A patch of protein that mixes opposite charges with small, uncharged side chains is awkward to bind. Each buried charge needs a partner to replace its water, while the ground between calls for a close fit. This site, on a carrier domain-containing protein from Saccharothrix, set that problem for an antibody Fv: a loop of aspartate, proline and threonines, flanked by helices bearing arginines and acids.

Target: MGTTPSPAELAGLISRCTGVAVTDRQLADPTTTFSDLGIDSLGLMGVLAELKRSHGVHRDVEMNTEHTPRELLAVLGQEVAR

Starting Fv: VH: QVQLKQSGAELVRPGASVKLSCKASGYTFTDYYMNWLKKRPGQGLEWIARISPENGKAYYNENFKDKATLTAEKSSSNVYMQLSSLTSEDSAVYFCARDLGDKNYDSSFALDVWGTGTTVTVSS VL: DIVMTQSQKFMSTSGGDRVSITCKTSQNVENILAWFQQKPGQSPKLLIYSASTRHTGVSDRFTGSGSGTEFIFTISYAQSEDLADYFCHQEYKPPLTFGAGTKLELK

Every structure and binding effect here was computed, and none was measured. Numbering is sequential along each chain, not by an antibody scheme. Each mutant was built from and compared with the parent, the best design up to that point.

## Heavy Lys57His and Ser107Phe

Heavy Lys57, in CDR-H2, grazed the target's Ser35 and Asp36, while heavy Ser107, in CDR-H3, brushed its Asp24, Arg25 and Ala28. The complex with both changes was predicted to bind less tightly than the parent, which stayed. The mutant had no reliable docking position. Lost positive charge or added bulk could have been responsible.

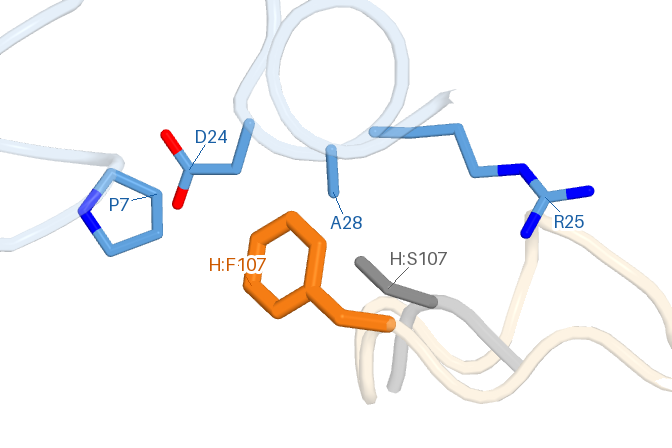
Heavy Ser107Phe near target Asp24, Arg25 and Ala28, with the old side chain gray, the new one orange and target residues blue. Here and below, any dashes link polar atoms that lie close in one sampled model; the text follows the consensus of the predictions, so the two can differ.

## Light Glu91Val

Light Glu91, in CDR-L3, made glancing contact with the target's Pro30. Valine rendered the binder less potent in the prediction and was dropped. No trustworthy placement emerged. Perhaps a short, branched side chain supported the loop less well than a long, flexible one.

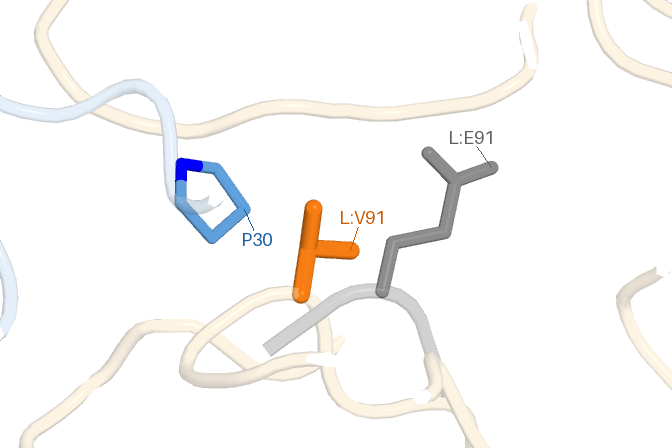
Light Glu91Val beside target Pro30.

## Light Pro94Ala

Further along CDR-L3, light Pro94 rested against the target's Pro30. Were the binder to take on alanine, the expected result would be better binding, so this mutant became the parent.

Alanine only skimmed the target's Pro30 and Thr31, but heavy Trp47 now packed against target Thr31, and light Tyr92 against target Ala74. A smaller residue may have let its neighbours settle closer.

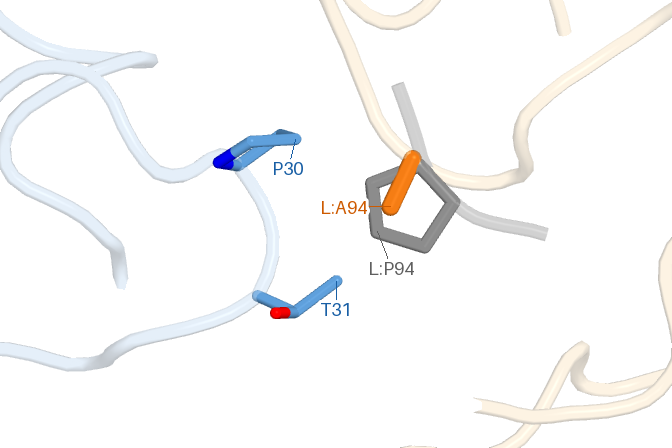
Light Pro94Ala with target Pro30 and Thr31.

## Heavy Arg50Tyr

Heavy Arg50, in CDR-H2, formed a salt bridge with the target's Asp29 and both hydrogen-bonded to and packed against its Thr31. The tyrosine mutant was predicted to bind far less tightly and was discarded. It could not be placed with confidence, plausibly because tyrosine offers the aspartate no countercharge.

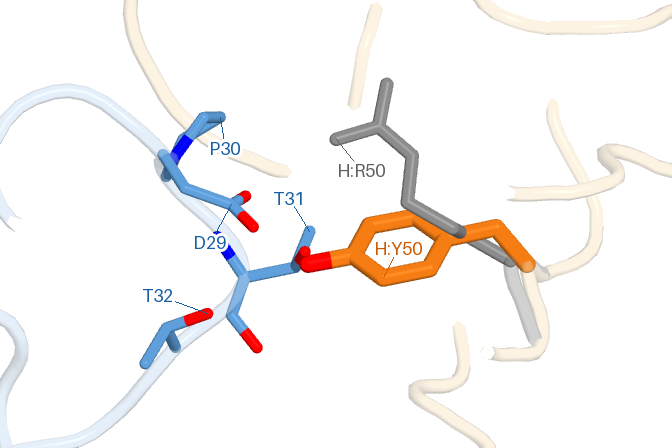
Heavy Arg50Tyr, laid onto the parent's pose, with target Asp29, Pro30, Thr31 and Thr32.

## Heavy Ser108Glu

Heavy Ser108, in CDR-H3, made a backbone hydrogen bond to the target's Arg25. Glutamate left predicted potency about the same, and the parent stood. The new residue had no lasting target contact, suggesting that the bond was dispensable. An acid near an arginine did not guarantee a salt bridge.

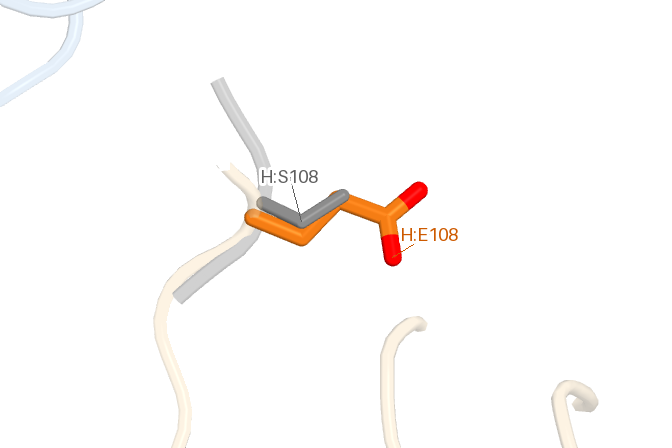
Heavy Ser108Glu, with no target residue close enough to draw.

## Heavy Ser107Thr

Heavy Ser107 lightly touched the target's Arg25 and Ala28. Substituting threonine brought essentially no change in computed binding, so serine stayed. Threonine just reached target Arg25, and heavy Tyr33 gained a hydrogen bond to target Thr32. One extra methyl group was probably too little to add useful packing.

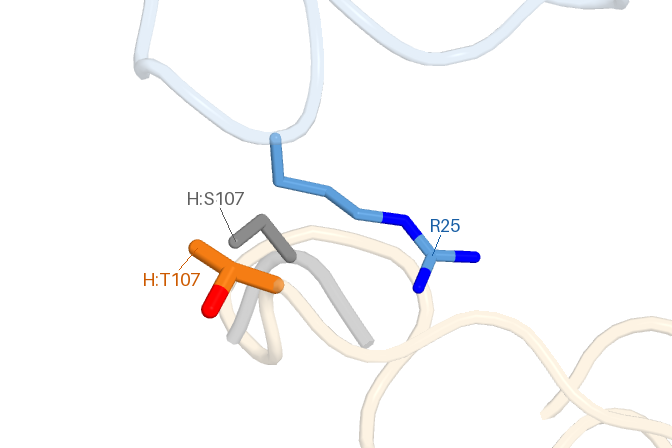
Heavy Ser107Thr by target Arg25, with the parent laid onto the new pose.

## Heavy Asp99Glu and Lys103Ile

In CDR-H3, heavy Asp99 grazed the target's Arg25, and heavy Lys103 had no consistent contact. The double mutant was predicted to bind more tightly and became the parent.

Both new residues only brushed target Arg25, which hardly explains the gain. Removing a positive charge near that arginine may have helped, but neither change was tested alone.

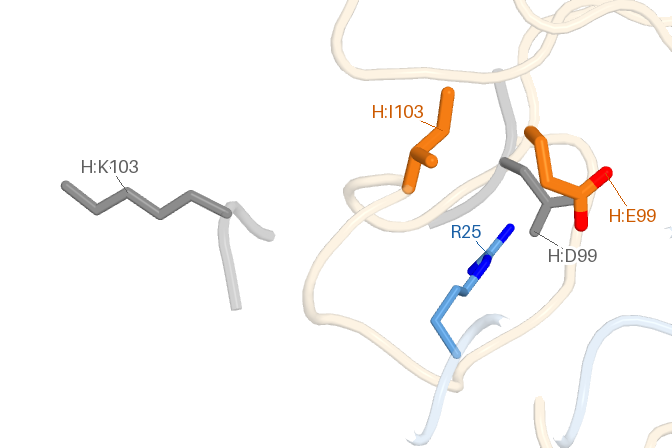
Heavy Asp99Glu and Lys103Ile near target Arg25.

## Heavy Arg50Glu

Heavy Arg50 still held the target's Asp29 and Thr31. Reversing its charge made the binder far less potent in the model, and arginine was kept. No dependable complex formed, as might be expected when a salt bridge gives way to two facing acids.

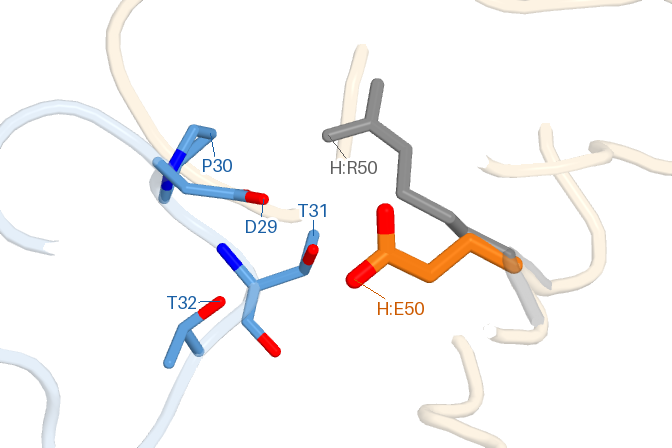
Heavy Arg50Glu, laid onto the parent's pose, with target Asp29, Pro30, Thr31 and Thr32.

## Heavy Ser107Leu and light Glu91Met

Heavy Ser107 skimmed the target's Asp24 and Arg25, and light Glu91 its Pro30. Together, the changes improved predicted binding, and both were carried forward.

Leucine packed against target Asp24 and Arg25, probably using the carbon portions of those charged residues, while methionine still barely met target Pro30. Heavy Arg50 gained packing on that proline but also came near the like-charged target Arg25. Heavy Tyr59 lost its packing on target Thr33 and gained a hydrogen bond to target Asp36. Hydrogen bonds from heavy Tyr33 to target Asp29 and from heavy Ser108 to target Arg25 disappeared. Leucine's packing is a tempting explanation, but the credit belongs to the pair.

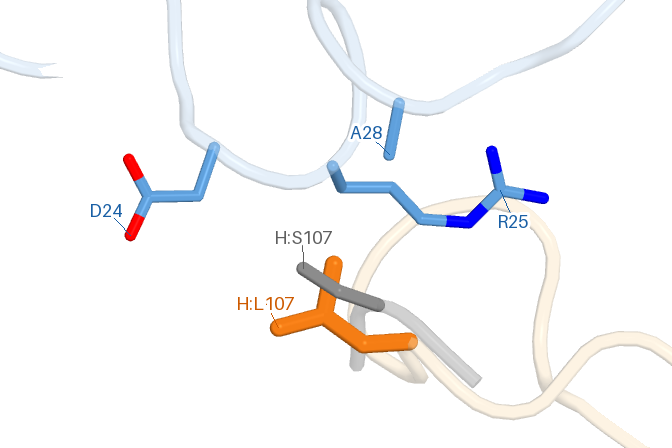
Heavy Ser107Leu with target Asp24, Arg25 and Ala28.

## Heavy Arg50Tyr and Tyr59Phe

Heavy Arg50 engaged the target's Asp29, Pro30 and Thr31. Its CDR-H2 neighbour, heavy Tyr59, lay against target Thr31 and Asp36 and hydrogen-bonded to the latter. The mutant was predicted to bind far less tightly and was set aside.

Its docking was uncertain. Arg50Tyr alone had already been very costly, so this said little about the hydroxyl of heavy Tyr59.

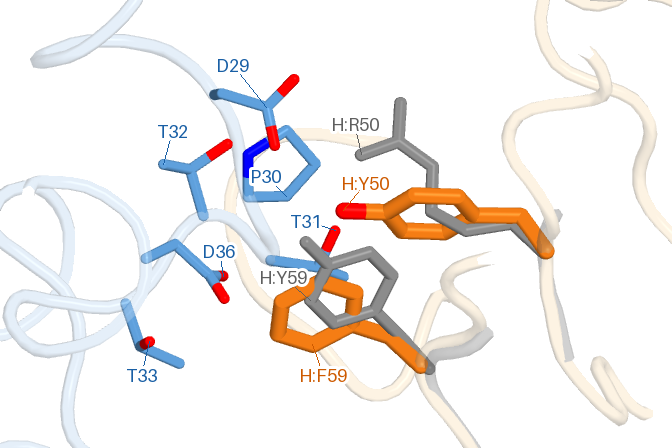
Heavy Arg50Tyr and Tyr59Phe, laid onto the parent's pose, with target Asp29 through Thr33 and Asp36.

## Heavy Leu100Ile

Heavy Leu100, in CDR-H3, had no persistent target contact in this parent. Isoleucine rendered the binder neither more nor less potent in the prediction and was not adopted. It too stayed clear of the target. Heavy Trp47 lost its packing on target Thr31, and light Lys93 on target Glu71, at no evident cost.

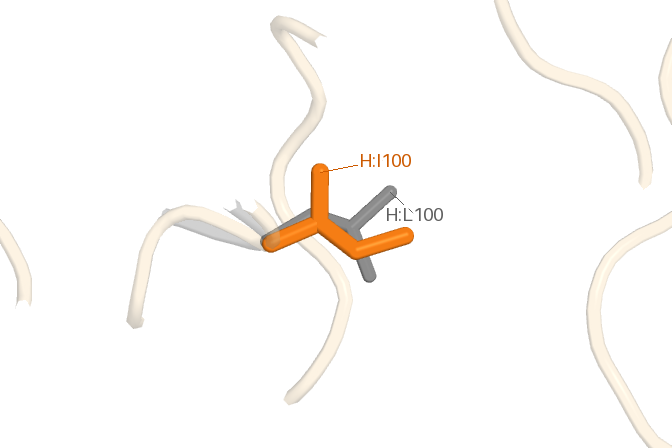
Heavy Leu100Ile, with no target residue within drawing range.

## Heavy Leu107Phe

Heavy Leu107 sat against the target's Asp24 and Arg25. Were it to become phenylalanine, the predicted result would be a loss of binding, so leucine remained.

The ring kept both contacts and added target Ala28. However, light Tyr92 lost its hydrogen bond to target Arg70, and light Lys93 its packing there. Extra bulk on one side may have shifted the target away from the other.

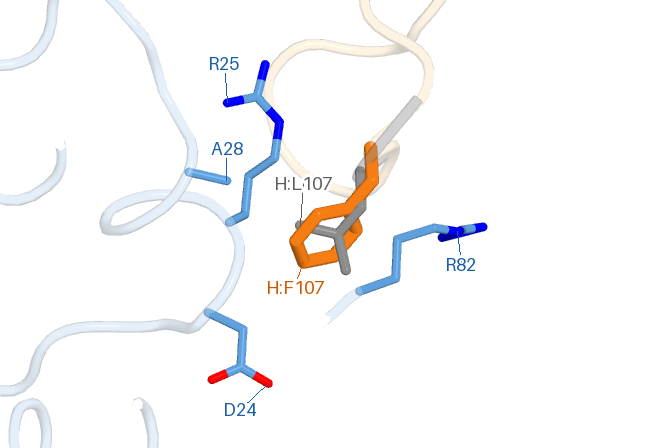
Heavy Leu107Phe with target Asp24, Arg25, Ala28 and Arg82.

## Light Ala94Tyr

Light Ala94 just touched the target's Pro30 and Thr31. The tyrosine complex was computed to bind far less tightly, and alanine stayed. No convincing arrangement was found. Since alanine had also beaten proline, space here was probably tight.

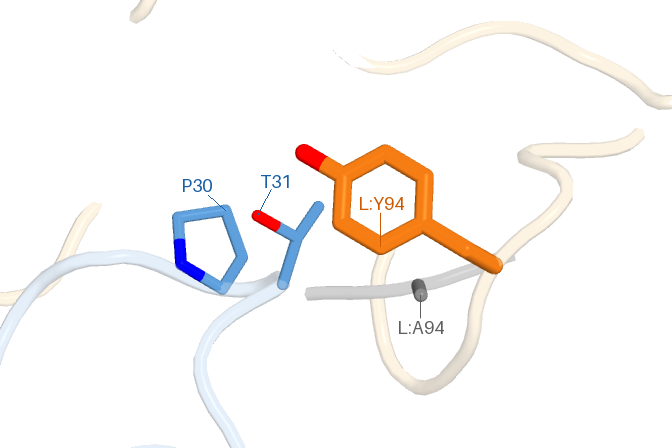
Light Ala94Tyr beside target Pro30 and Thr31.

## Heavy Arg50Val and light Glu30Asp

Heavy Arg50 formed its salt bridge with the target's Asp29, and light Glu30, in CDR-L1, formed another with target Arg70. These changes made the binder far less potent in the prediction, and neither was kept.

The Fv docked differently, without either bridge. Valine packed only on target Pro30, while the shorter acid grazed target Ala74, Gly77 and Gln78. Losing the arginine could have been enough, leaving the cost of light Glu30Asp unknown.

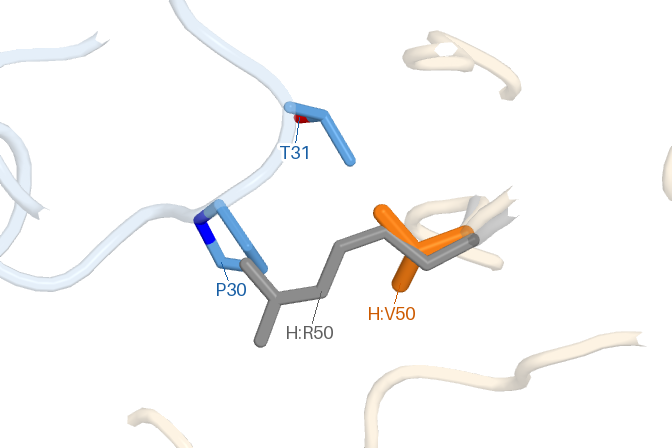
Heavy Arg50Val with target Pro30 and Thr31, the parent laid onto the new pose.

## Heavy Leu107Tyr and light Tyr92Glu

Heavy Leu107 covered the target's Asp24 and Arg25. Light Tyr92, in CDR-L3, packed against target Arg70 and Ala74 and hydrogen-bonded to the arginine. Taking on both changes brought a large predicted loss of binding, and the parent stood.

The mutant had no credible binding position. It added a ring where phenylalanine had fared poorly and removed one that supplied packing, so either change could have hurt.

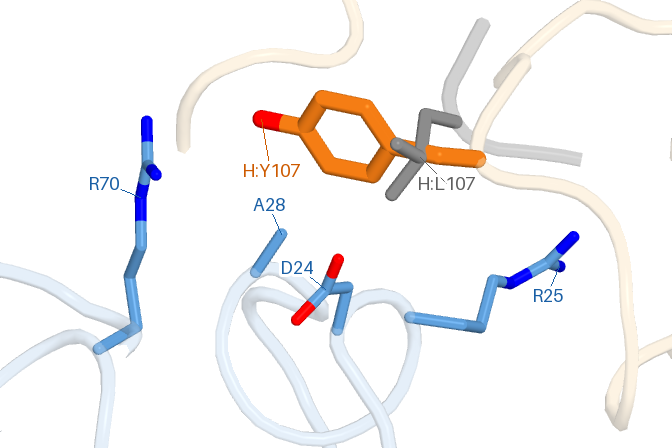
Heavy Leu107Tyr with target Asp24, Arg25, Ala28 and Arg70.

## Heavy Asp112Ala

Heavy Asp112, at the base of CDR-H3, made no regular contact with the target. The alanine mutant was predicted to bind more tightly and became the parent.

Alanine made no steady contact either, and heavy Tyr59 lost its hydrogen bond and packing with target Asp36. The contacts do not account for the gain, though loop shape or overall charge might.

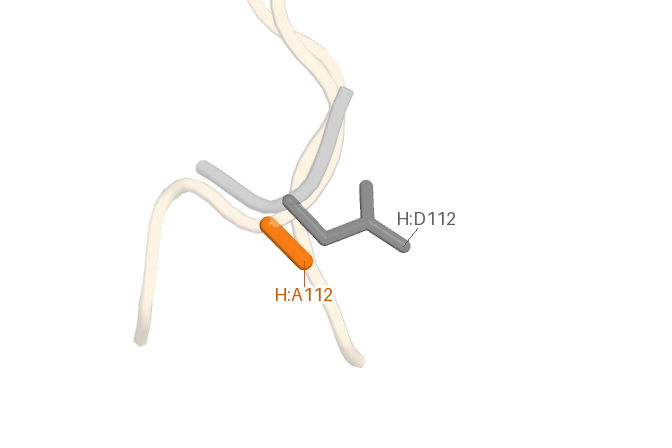
Heavy Asp112Ala, with no target residue near enough to show.

## What this target wants

That last mutant was the best overall, with a confidently modelled interface and far better predicted binding than the start. It carried heavy Asp99Glu, Lys103Ile, Ser107Leu and Asp112Ala, plus light Glu91Met and Pro94Ala.

Final Fv: VH: QVQLKQSGAELVRPGASVKLSCKASGYTFTDYYMNWLKKRPGQGLEWIARISPENGKAYYNENFKDKATLTAEKSSSNVYMQLSSLTSEDSAVYFCARELGDINYDLSFALAVWGTGTTVTVSS VL: DIVMTQSQKFMSTSGGDRVSITCKTSQNVENILAWFQQKPGQSPKLLIYSASTRHTGVSDRFTGSGSGTEFIFTISYAQSEDLADYFCHQMYKAPLTFGAGTKLELK

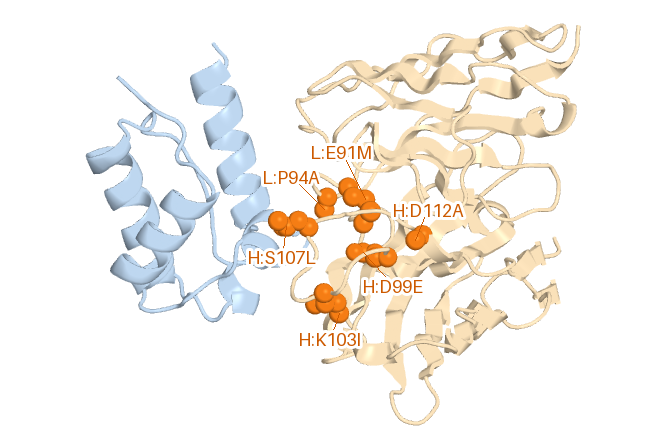
The whole final complex, with the target pale blue, the binder pale orange and side chains that differ from the start as orange spheres.

Above all, the predictions favor arginine at heavy 50, paired with the target's Asp29 and hydrogen-bonded to its Thr31. Every mutant lacking it fared far worse. Around it, heavy Trp47 and Tyr59 packed on target Thr31, light Leu96 on target Pro30, and heavy Phe109 across target Arg25 and Ala28 through Pro30.

At the edges, heavy Lys57 paired with target Asp36 and light Glu30 with target Arg70, while light Tyr92 and Lys93 packed along the helix bearing that arginine. None of these supporting residues was changed alone, so their individual worth is uncertain.

The predictions also favor a small residue at light 94 and, more tentatively, a medium aliphatic one at heavy 107. They argue against aromatic rings at either position and against valine at light 91, where methionine was accommodated. Alanine was preferred to aspartate at heavy 112, so positions away from the contact surface also deserve attention.